Student: The target is a DUF2478 domain-containing protein from Castellaniella.

Target sequence: MITLPIAAIVHDHEDGADALMRAFAERQSRAGLDVRGLVTEPGGEEAGRSRRRLRDVRTGESFEIFQDLGAGSRACCLDVFRLAAASAALRVAGNDRPDLVVVSRYGRQEAGGGGFAAEFLALMAESIPVLTIVAGEFLEDWRHFTGGLGVELPVDADLLNEWGARVCAMPARNRWMMA

Starting minibinder: MKKYTAEELRELLDEIEEEAEKKGNKKLIRAVNFAKRLLKYVEKNGKDDLFSKFAKFIKFLIKEL

Predicted starting complex, target first:
Amino acid sequence: MITLPIAAIVHDHEDGADALMRAFAERQSRAGLDVRGLVTEPGGEEAGRSRRRLRDVRTGESFEIFQDLGAGSRACCLDVFRLAAASAALRVAGNDRPDLVVVSRYGRQEAGGGGFAAEFLALMAESIPVLTIVAGEFLEDWRHFTGGLGVELPVDADLLNEWGARVCAMPARNRWMMA
Amino acid sequence: MKKYTAEELRELLDEIEEEAEKKGNKKLIRAVNFAKRLLKYVEKNGKDDLFSKFAKFIKFLIKEL
Repeated sequence: MITLPIAAIVHDHEDGADALMRAFAERQSRAGLDVRGLVTEPGGEEAGRSRRRLRDVRTGESFEIFQDLGAGSRACCLDVFRLAAASAALRVAGNDRPDLVVVSRYGRQEAGGGGFAAEFLALMAESIPVLTIVAGEFLEDWRHFTGGLGVELPVDADLLNEWGARVCAMPARNRWMMA
Repeated sequence: MKKYTAEELRELLDEIEEEAEKKGNKKLIRAVNFAKRLLKYVEKNGKDDLFSKFAKFIKFLIKEL
């Protein structure tokens, strides 16, 4: 069976998925891997649910992503501009052909063809290992997006570490043929 | 060592999808639909090395039939 070197931590209620991803990225980096990408910054919920911050795991640069509490607000338009800056960071990271890229989420924007969708495609085309987070409500969109070739993981450190060991040990040229 | 054009790869993907539908192979149908999206990306933005990786992936899909 062939799979792409892409996995999603699937959750229903944010059961520590962000913290798990951050810890995983740090673990792989300490092991000597070139890890790039964006994680959700700790404590963003204390600043209000309308604000979410992404942090570049290599540079430490932060990108503030506004999430409006009400439909149709100007904050939604601002989120689009902030996402463009974050997308550019992912594009630059992918150009360096790192060992792993973490992408904070695959969600509503990506399911509609926006957000980081193009960056996900670019990374998959380059056979770069990718980890993301998917809420259950977007799981069918994720399956469609990846052609069913991605790995789905629960919020579970052991299973995530097993995936990481398998995908990061494989030479880049062979990752399209994971079976 | 046959070198495929994008149009030839698209035609191969259509044939693979048709055979997968006849066999009820839903997993292969999903993979073909993803491969079609990826071919479009490679055509637009692809470097030569991406095209050879993609052709290798399609050859693997053919073996799944």

All structures and outcomes here are computed predictions, not measurements.

Would changing the binder's Lys27 to Ala and Tyr41 to Met be expected to raise or lower binding?

Tutor: Lower it, most likely. In the starting design, Lys27 rests against target Met1, and Tyr41 against target Ala122 and Ala125. The variant cannot be placed reliably, so neither change can be singled out. The start remains the current lead.

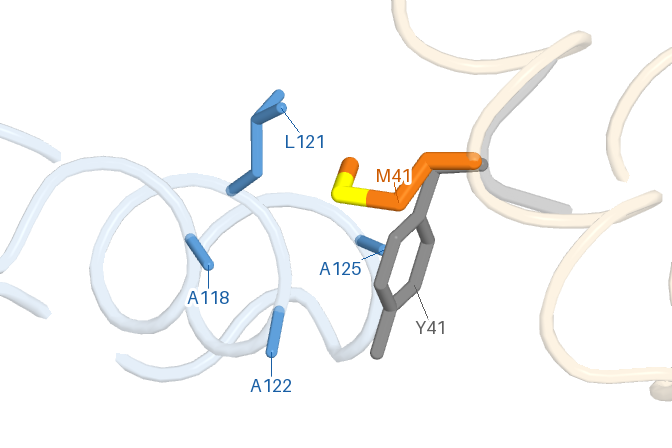
Tyr41 to Met is overlaid on the earlier pose, with the old side chain gray, the new one orange, and target Ala118, Leu121, Ala122 and Ala125 blue. The close-ups each come from a single predicted structure, whose polar contacts are dashed; the text goes by what most predictions agree on, which may be fewer bonds.

Student: What verdict would you give Arg30 to Met with Tyr41 to Phe?

Tutor: Favourable; predicted binding goes up, and this becomes the current lead. Arg30 meets only target Gly147, while Met30 also reaches Arg143 and His144. Phe41, lacking the hydroxyl, shifts onto target Ala118, Leu121 and Ala122. That nonpolar patch plausibly suits a plain ring, though either change could be responsible.

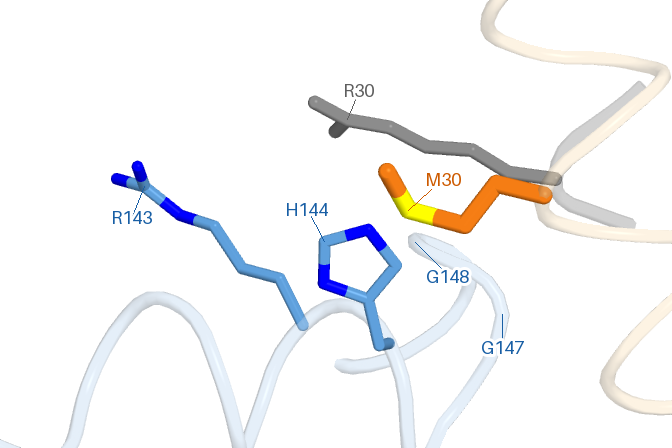
Arg30 to Met is shown beside target Arg143, His144 and Gly147.

Student: Is the design with Ser52 to Pro and Ile62 to Arg expected to retain less affinity?

Tutor: No, it is predicted to hold more, so both carry forward. Both positions lie in helix 3, without lasting target contact before or after. Binder Ala31 gains contact with target Leu149, and binder Phe57 with target Ile2, so the benefit may be indirect.

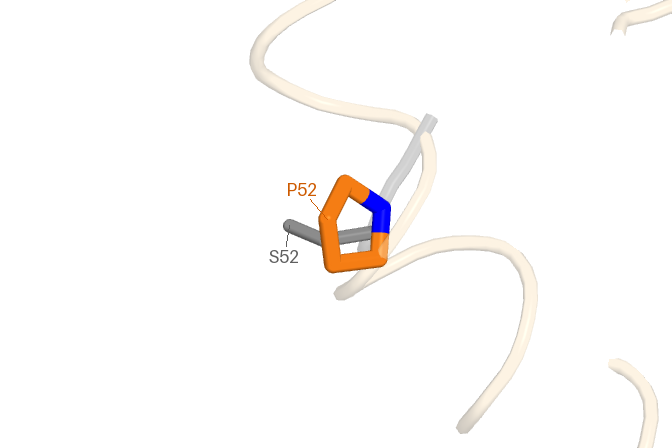
Ser52 to Pro is shown with no target residue close enough to draw.

Student: Would Met30 to His, Phe34 to Ser, Phe54 to Trp and Lys56 to Trp raise or lower predicted binding?

Tutor: Lower it sharply, most likely, and no dependable pose emerges. In the current lead, Phe34 on helix 2 nestles among target Leu4, Met124, Thr146, Gly147 and Leu149. Small, polar serine probably cannot fill that largely nonpolar site, but the other changes may also hurt.

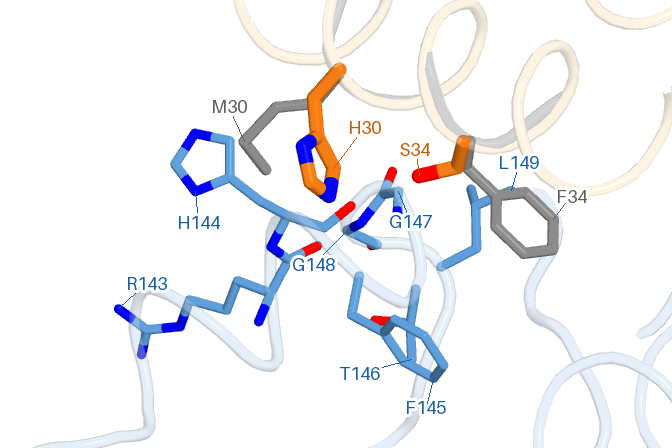
Phe34 to Ser and Met30 to His are overlaid on the earlier pose beside target Arg143 through Leu149.

Student: What is your verdict on Met30 to Val, Ala31 to Gly, Phe34 to Tyr and Leu38 to Val?

Tutor: Very unfavourable; modelled binding falls steeply. The binder sits differently: Tyr34 lacks the contacts with target Met124 and Gly147, and Val38 keeps target Leu121 but loses Ala125 and Trp176. Shrinking three side chains while adding a hydroxyl probably spoils the fit of helix 2.

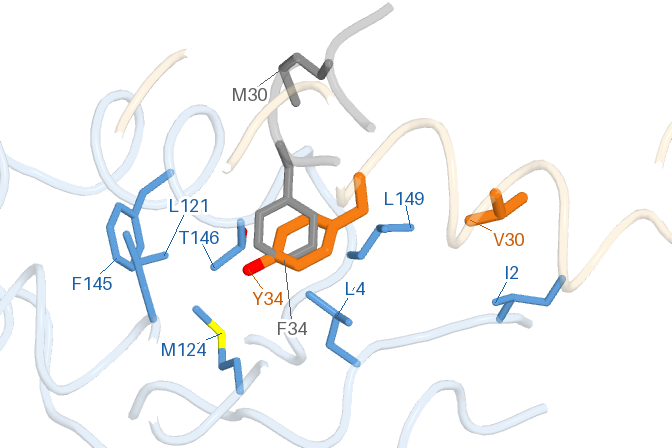
Phe34 to Tyr and Met30 to Val appear with target Ile2, Leu4, Met124, Thr146 and Leu149.

Student: Is less affinity expected with Phe34 to His, Arg37 to Thr, Leu50 to Lys and Phe60 to Met?

Tutor: Yes, far less is predicted, and the binder's placement becomes uncertain. The current lead's Arg37 hydrogen-bonds to the backbone of target His144 and Phe145. Threonine is probably too short for that, and histidine is more polar than Phe34, though the four effects cannot be separated.

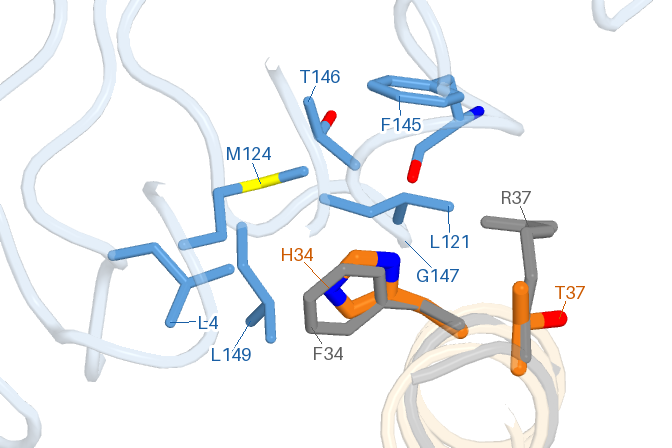
Phe34 to His and Arg37 to Thr appear with target Leu4, Met124, Phe145 and Leu149.

Student: Would Lys27 to Asp with Lys56 to Phe be expected to raise or lower binding?

Tutor: Neither; predicted binding stays about the same, so neither is kept. Position 27 only grazes target Met1 and Gly147 with either charge. Lys56 lies against target Met177, which Phe56 merely brushes. Both positions seem peripheral.

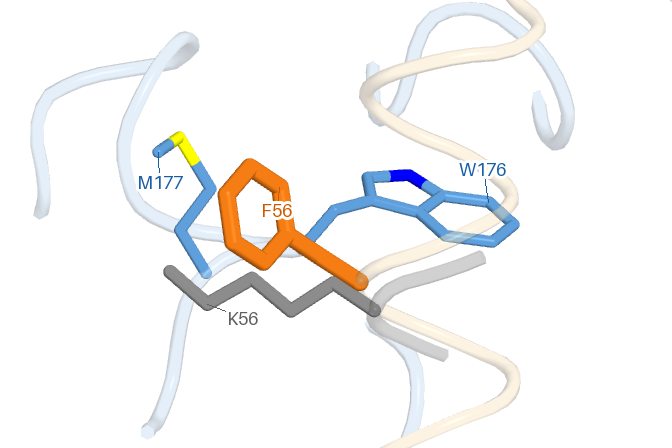
Lys56 to Phe is shown near target Trp176 and Met177.

Student: How would you judge Lys53 to Leu alone?

Tutor: Strongly unfavourable; computed binding drops a long way. Lys53, on helix 3, hydrogen-bonds to target Ser127 and leans on target Trp176. Leucine keeps the tryptophan contact, but its side chain cannot hydrogen-bond, which suggests the polar link matters.

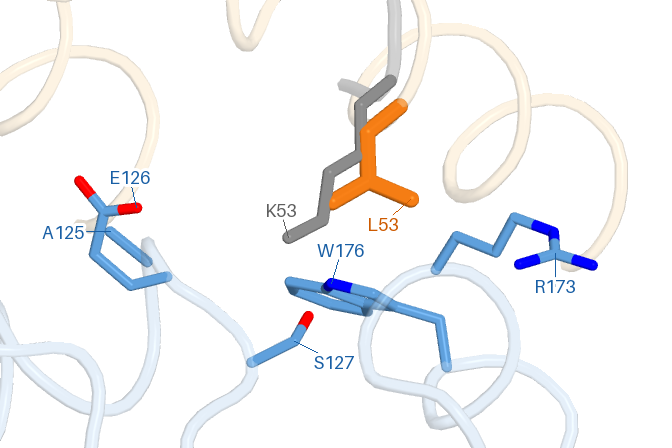
Lys53 to Leu is shown with target Glu126, Ser127 and Trp176.

Student: Does Lys56 to Phe by itself leave less predicted affinity?

Tutor: No, about the same is expected, and the current lead stands. Position 56 loses its contact with target Met177, while binder Glu64 picks up target Met1 and binder Lys53 sits near the like-charged target Arg97. The lost contact appears dispensable.

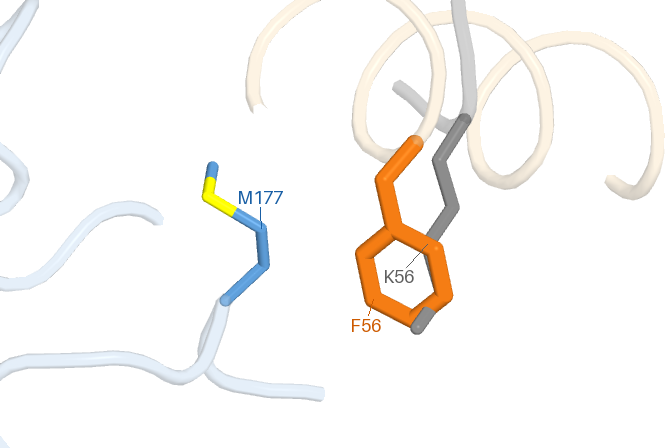
Lys56 to Phe is shown beside target Met177.

Student: Which way would Leu50 to Arg with Lys53 to Leu move modelled binding?

Tutor: Down, according to the prediction. Leu50 lies against target Ala125 and Glu126. Arg50 forms a salt bridge with that glutamate but approaches the positive target Arg97, while Leu53 again loses the bond to target Ser127. The bridge apparently cannot make up the difference.

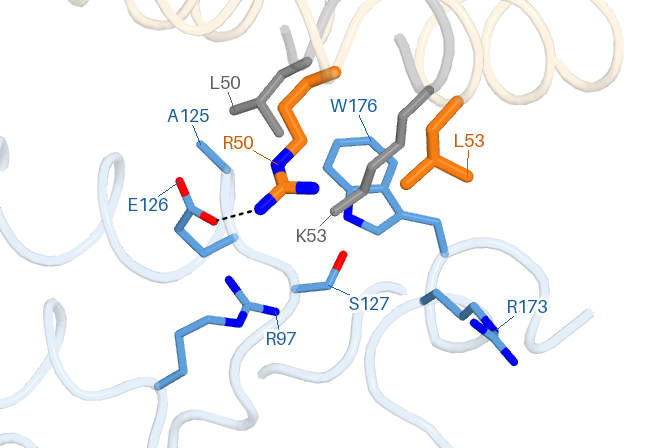
Lys53 to Leu and Leu50 to Arg appear with target Arg97, Glu126, Ser127 and Trp176.

Student: What verdict goes to Lys53 to Leu with Phe54 to Val?

Tutor: Unfavourable; predicted binding falls greatly. Neither new side chain holds a target contact, so the bond to target Ser127 and both positions' contacts with target Trp176 vanish. Binder Leu38 also loses target Leu121. Since Leu53 alone is so costly, valine's share is unclear.

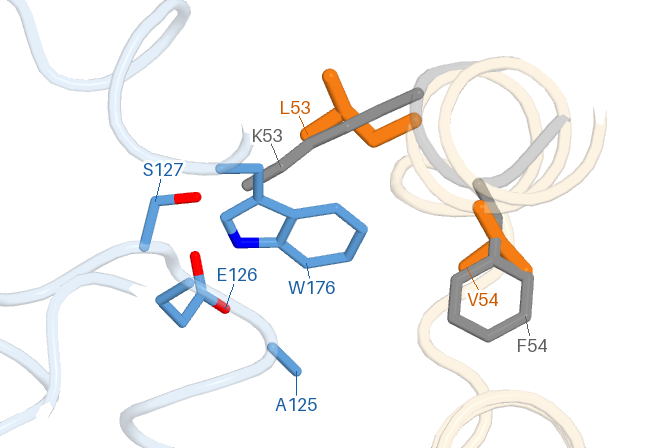
Lys53 to Leu and Phe54 to Val appear with target Ser127 and Trp176.

Student: Is the Phe60 to Glu design expected to retain less affinity?

Tutor: No, it holds more in the prediction and becomes the current lead. Phe60 touches target Ile2 and Met177; Glu60 keeps only Ile2, and binder Glu64 gains target Met1. The end of helix 3 may settle better, but the contacts do not clearly explain the gain.

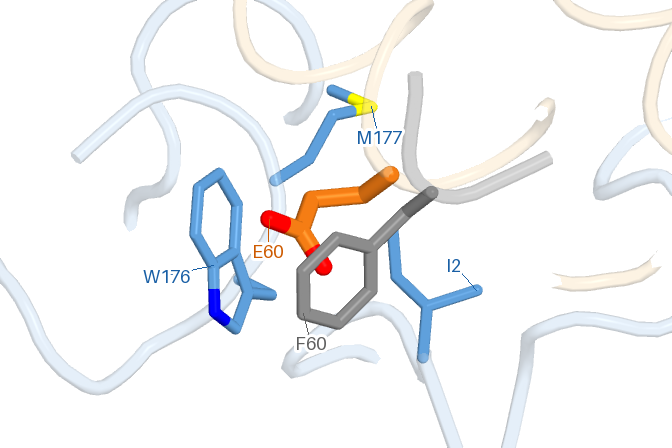
Phe60 to Glu is shown with target Ile2, Trp176 and Met177.

Student: Would Met30 to Arg, Phe41 to Tyr, Pro52 to Ser and Glu60 to Phe raise or lower computed binding?

Tutor: A large drop is expected. All four restore starting residues. Arg30 loses target His144, Tyr41 trades target Ala118 and Leu121 for Ala125, and binder Glu64 leaves target Met1, although Phe60 regains target Met177. This supports the earlier changes as a group.

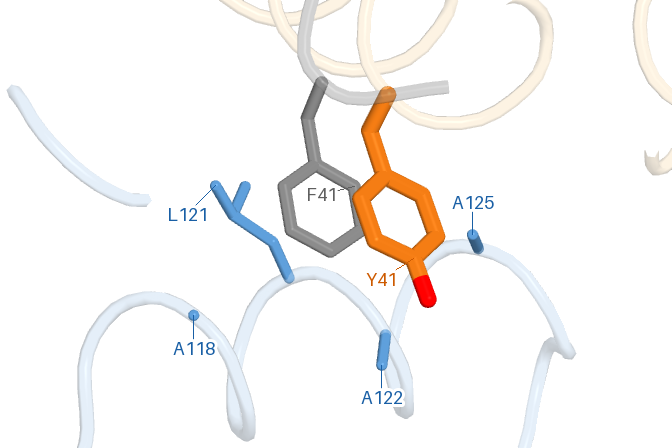
Phe41 to Tyr is shown with target Ala118, Leu121, Ala122 and Ala125.

Student: And your verdict on Leu50 to Arg alone?

Tutor: Unfavourable; modelled binding goes down. Arginine again exchanges leucine's packing against target Ala125 and Glu126 for a salt bridge to Glu126. Lost packing and repulsion from target Arg97 may outweigh that attraction here.

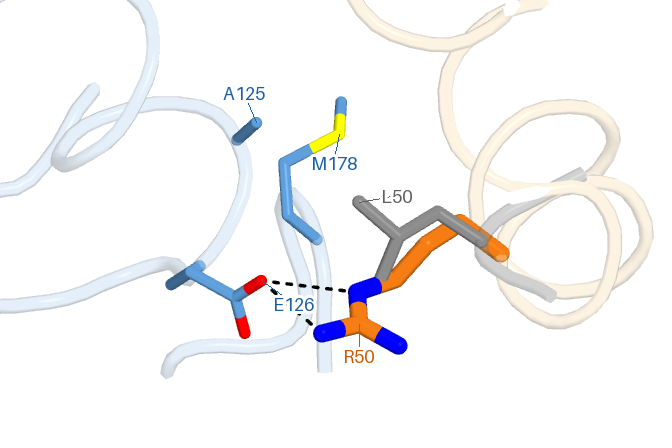
Leu50 to Arg is shown beside target Ala125 and Glu126.

Student: Does pairing Leu50 to Arg with Lys56 to Phe leave less modelled affinity than the current lead has?

Tutor: Yes, less is predicted. Arg50 bridges to target Glu126 and lies against it, but still lacks Ala125 and sits near Arg97. Phe56 reaches target Met178, where Lys56 has no stable partner, yet that seems insufficient.

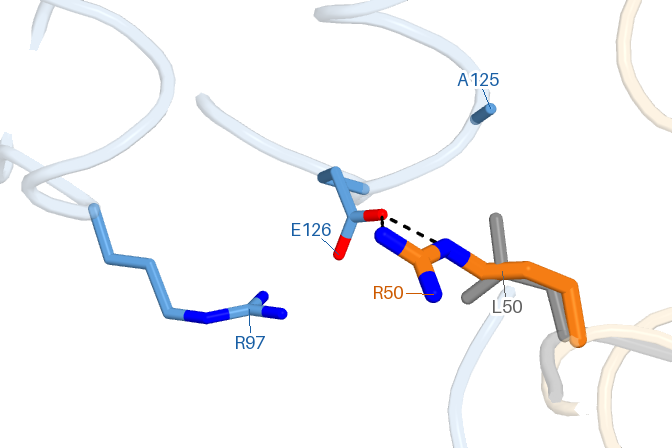
Leu50 to Arg is shown with target Arg97, Ala125 and Glu126.

Student: Would Lys27 to Asp, Val42 to Met, Leu50 to Arg and Glu64 to Asp be expected to raise or lower binding?

Tutor: Raise it, the prediction says, and all four join the current lead. Met42 rests against target Ala125, which valine only skims. Arg50, though still near target Arg97, now hydrogen-bonds to target Ser127 and the Ala125 backbone. Binder Arg37 gains target Leu121, while positions 27 and 64 keep their contacts. Arginine's value may depend on its neighbours, but no single change can take the credit.

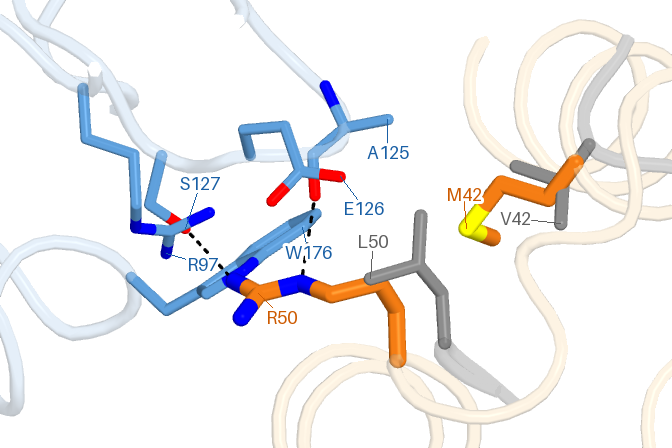
Leu50 to Arg and Val42 to Met appear with target Arg97, Ala125, Glu126 and Ser127.

Student: How do you rate Met30 to Arg with Arg50 to Lys?

Tutor: Unfavourable; computed binding declines. Arg30 loses target Arg143 and His144. Lys50 makes a salt bridge with target Glu126 but lacks the hydrogen bonds to Ala125 and Ser127, which arginine's branched tip may be better shaped to supply. Either loss could matter.

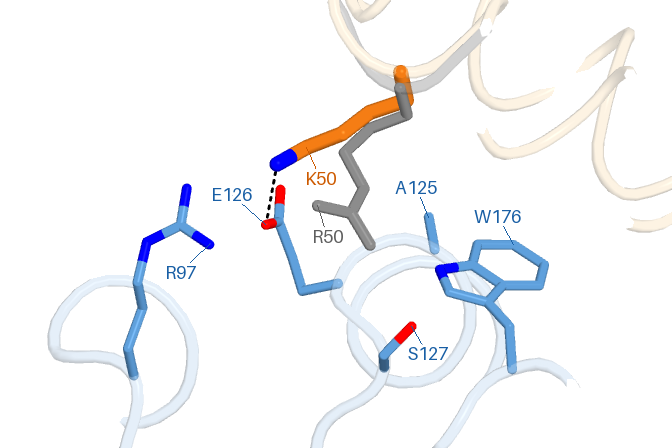
Arg50 to Lys is shown with target Arg97, Ala125, Glu126 and Ser127.

Student: Is the design with Lys56 to Val and Asp64 to Met expected to retain less affinity?

Tutor: No, predicted affinity is about level, so neither is kept. Val56 just reaches target Met177, which binder Phe57 now also contacts, and position 64 moves from target Met1 to Ile2. Extra nonpolar surface here seems to add little.

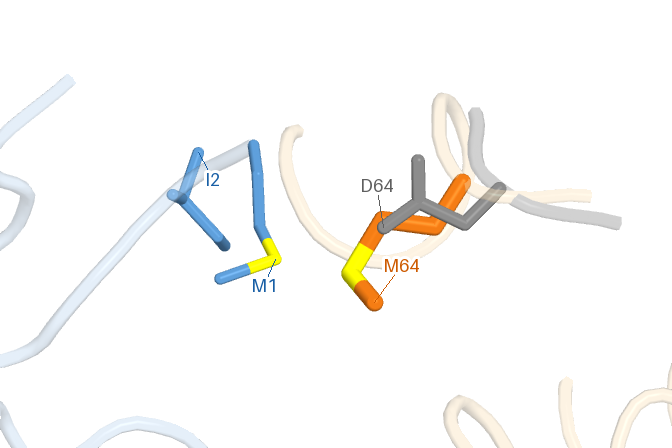
Asp64 to Met is shown beside target Met1 and Ile2.

Student: Which design is best overall?

Tutor: The one carrying Asp27, Met30, Phe41, Met42, Arg50, Pro52, Glu60, Arg62 and Asp64. It is predicted to bind far better than the start, with a confidently modelled interface.

Final sequence: MKKYTAEELRELLDEIEEEAEKKGNKDLIMAVNFAKRLLKFMEKNGKDDRFPKFAKFIKELRKDL

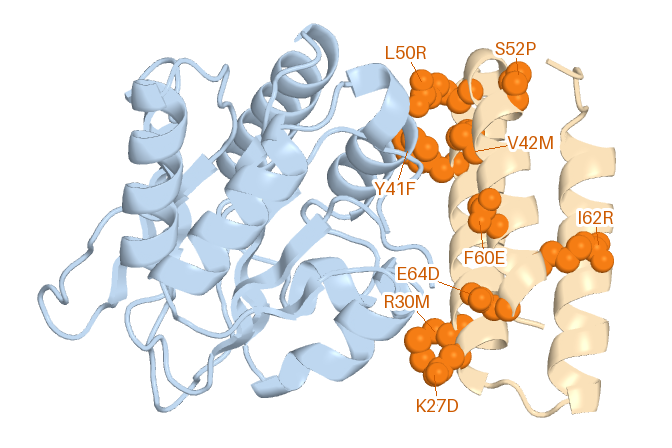
The final complex shows the target in pale blue and the binder in pale orange, with side chains that differ from the start as orange spheres.

Student: What does this target want from a binder?

Tutor: The predictions favour a mostly nonpolar face on helix 2. Phe34 sits by target Leu4 and Met124, with little Ala31 against target Gly147 and Leu149. Leu38, Phe41 and Met42 cover the target helix from Ala118 to Ala125, and Met30 reaches target Arg143 and His144. From helix 3, aromatic Phe54 and Phe57 meet target Trp176.

Around that core, they favour long hydrogen-bond donors: Arg37 for the backbone of target His144 and Phe145, and a partner for target Ser127, which is Lys53 earlier and Arg50 in the final design. Binder Lys47 pairs with target Glu126, and position 60 does better with glutamate than phenylalanine.

They disfavour leucine at 53, and trading position 50's packing or hydrogen bonds for a salt bridge near target Arg97. Every design replacing Phe34 also fares far worse, though always with other changes, so that ring is safest kept. Binder positions 56 and 64 appear more tolerant.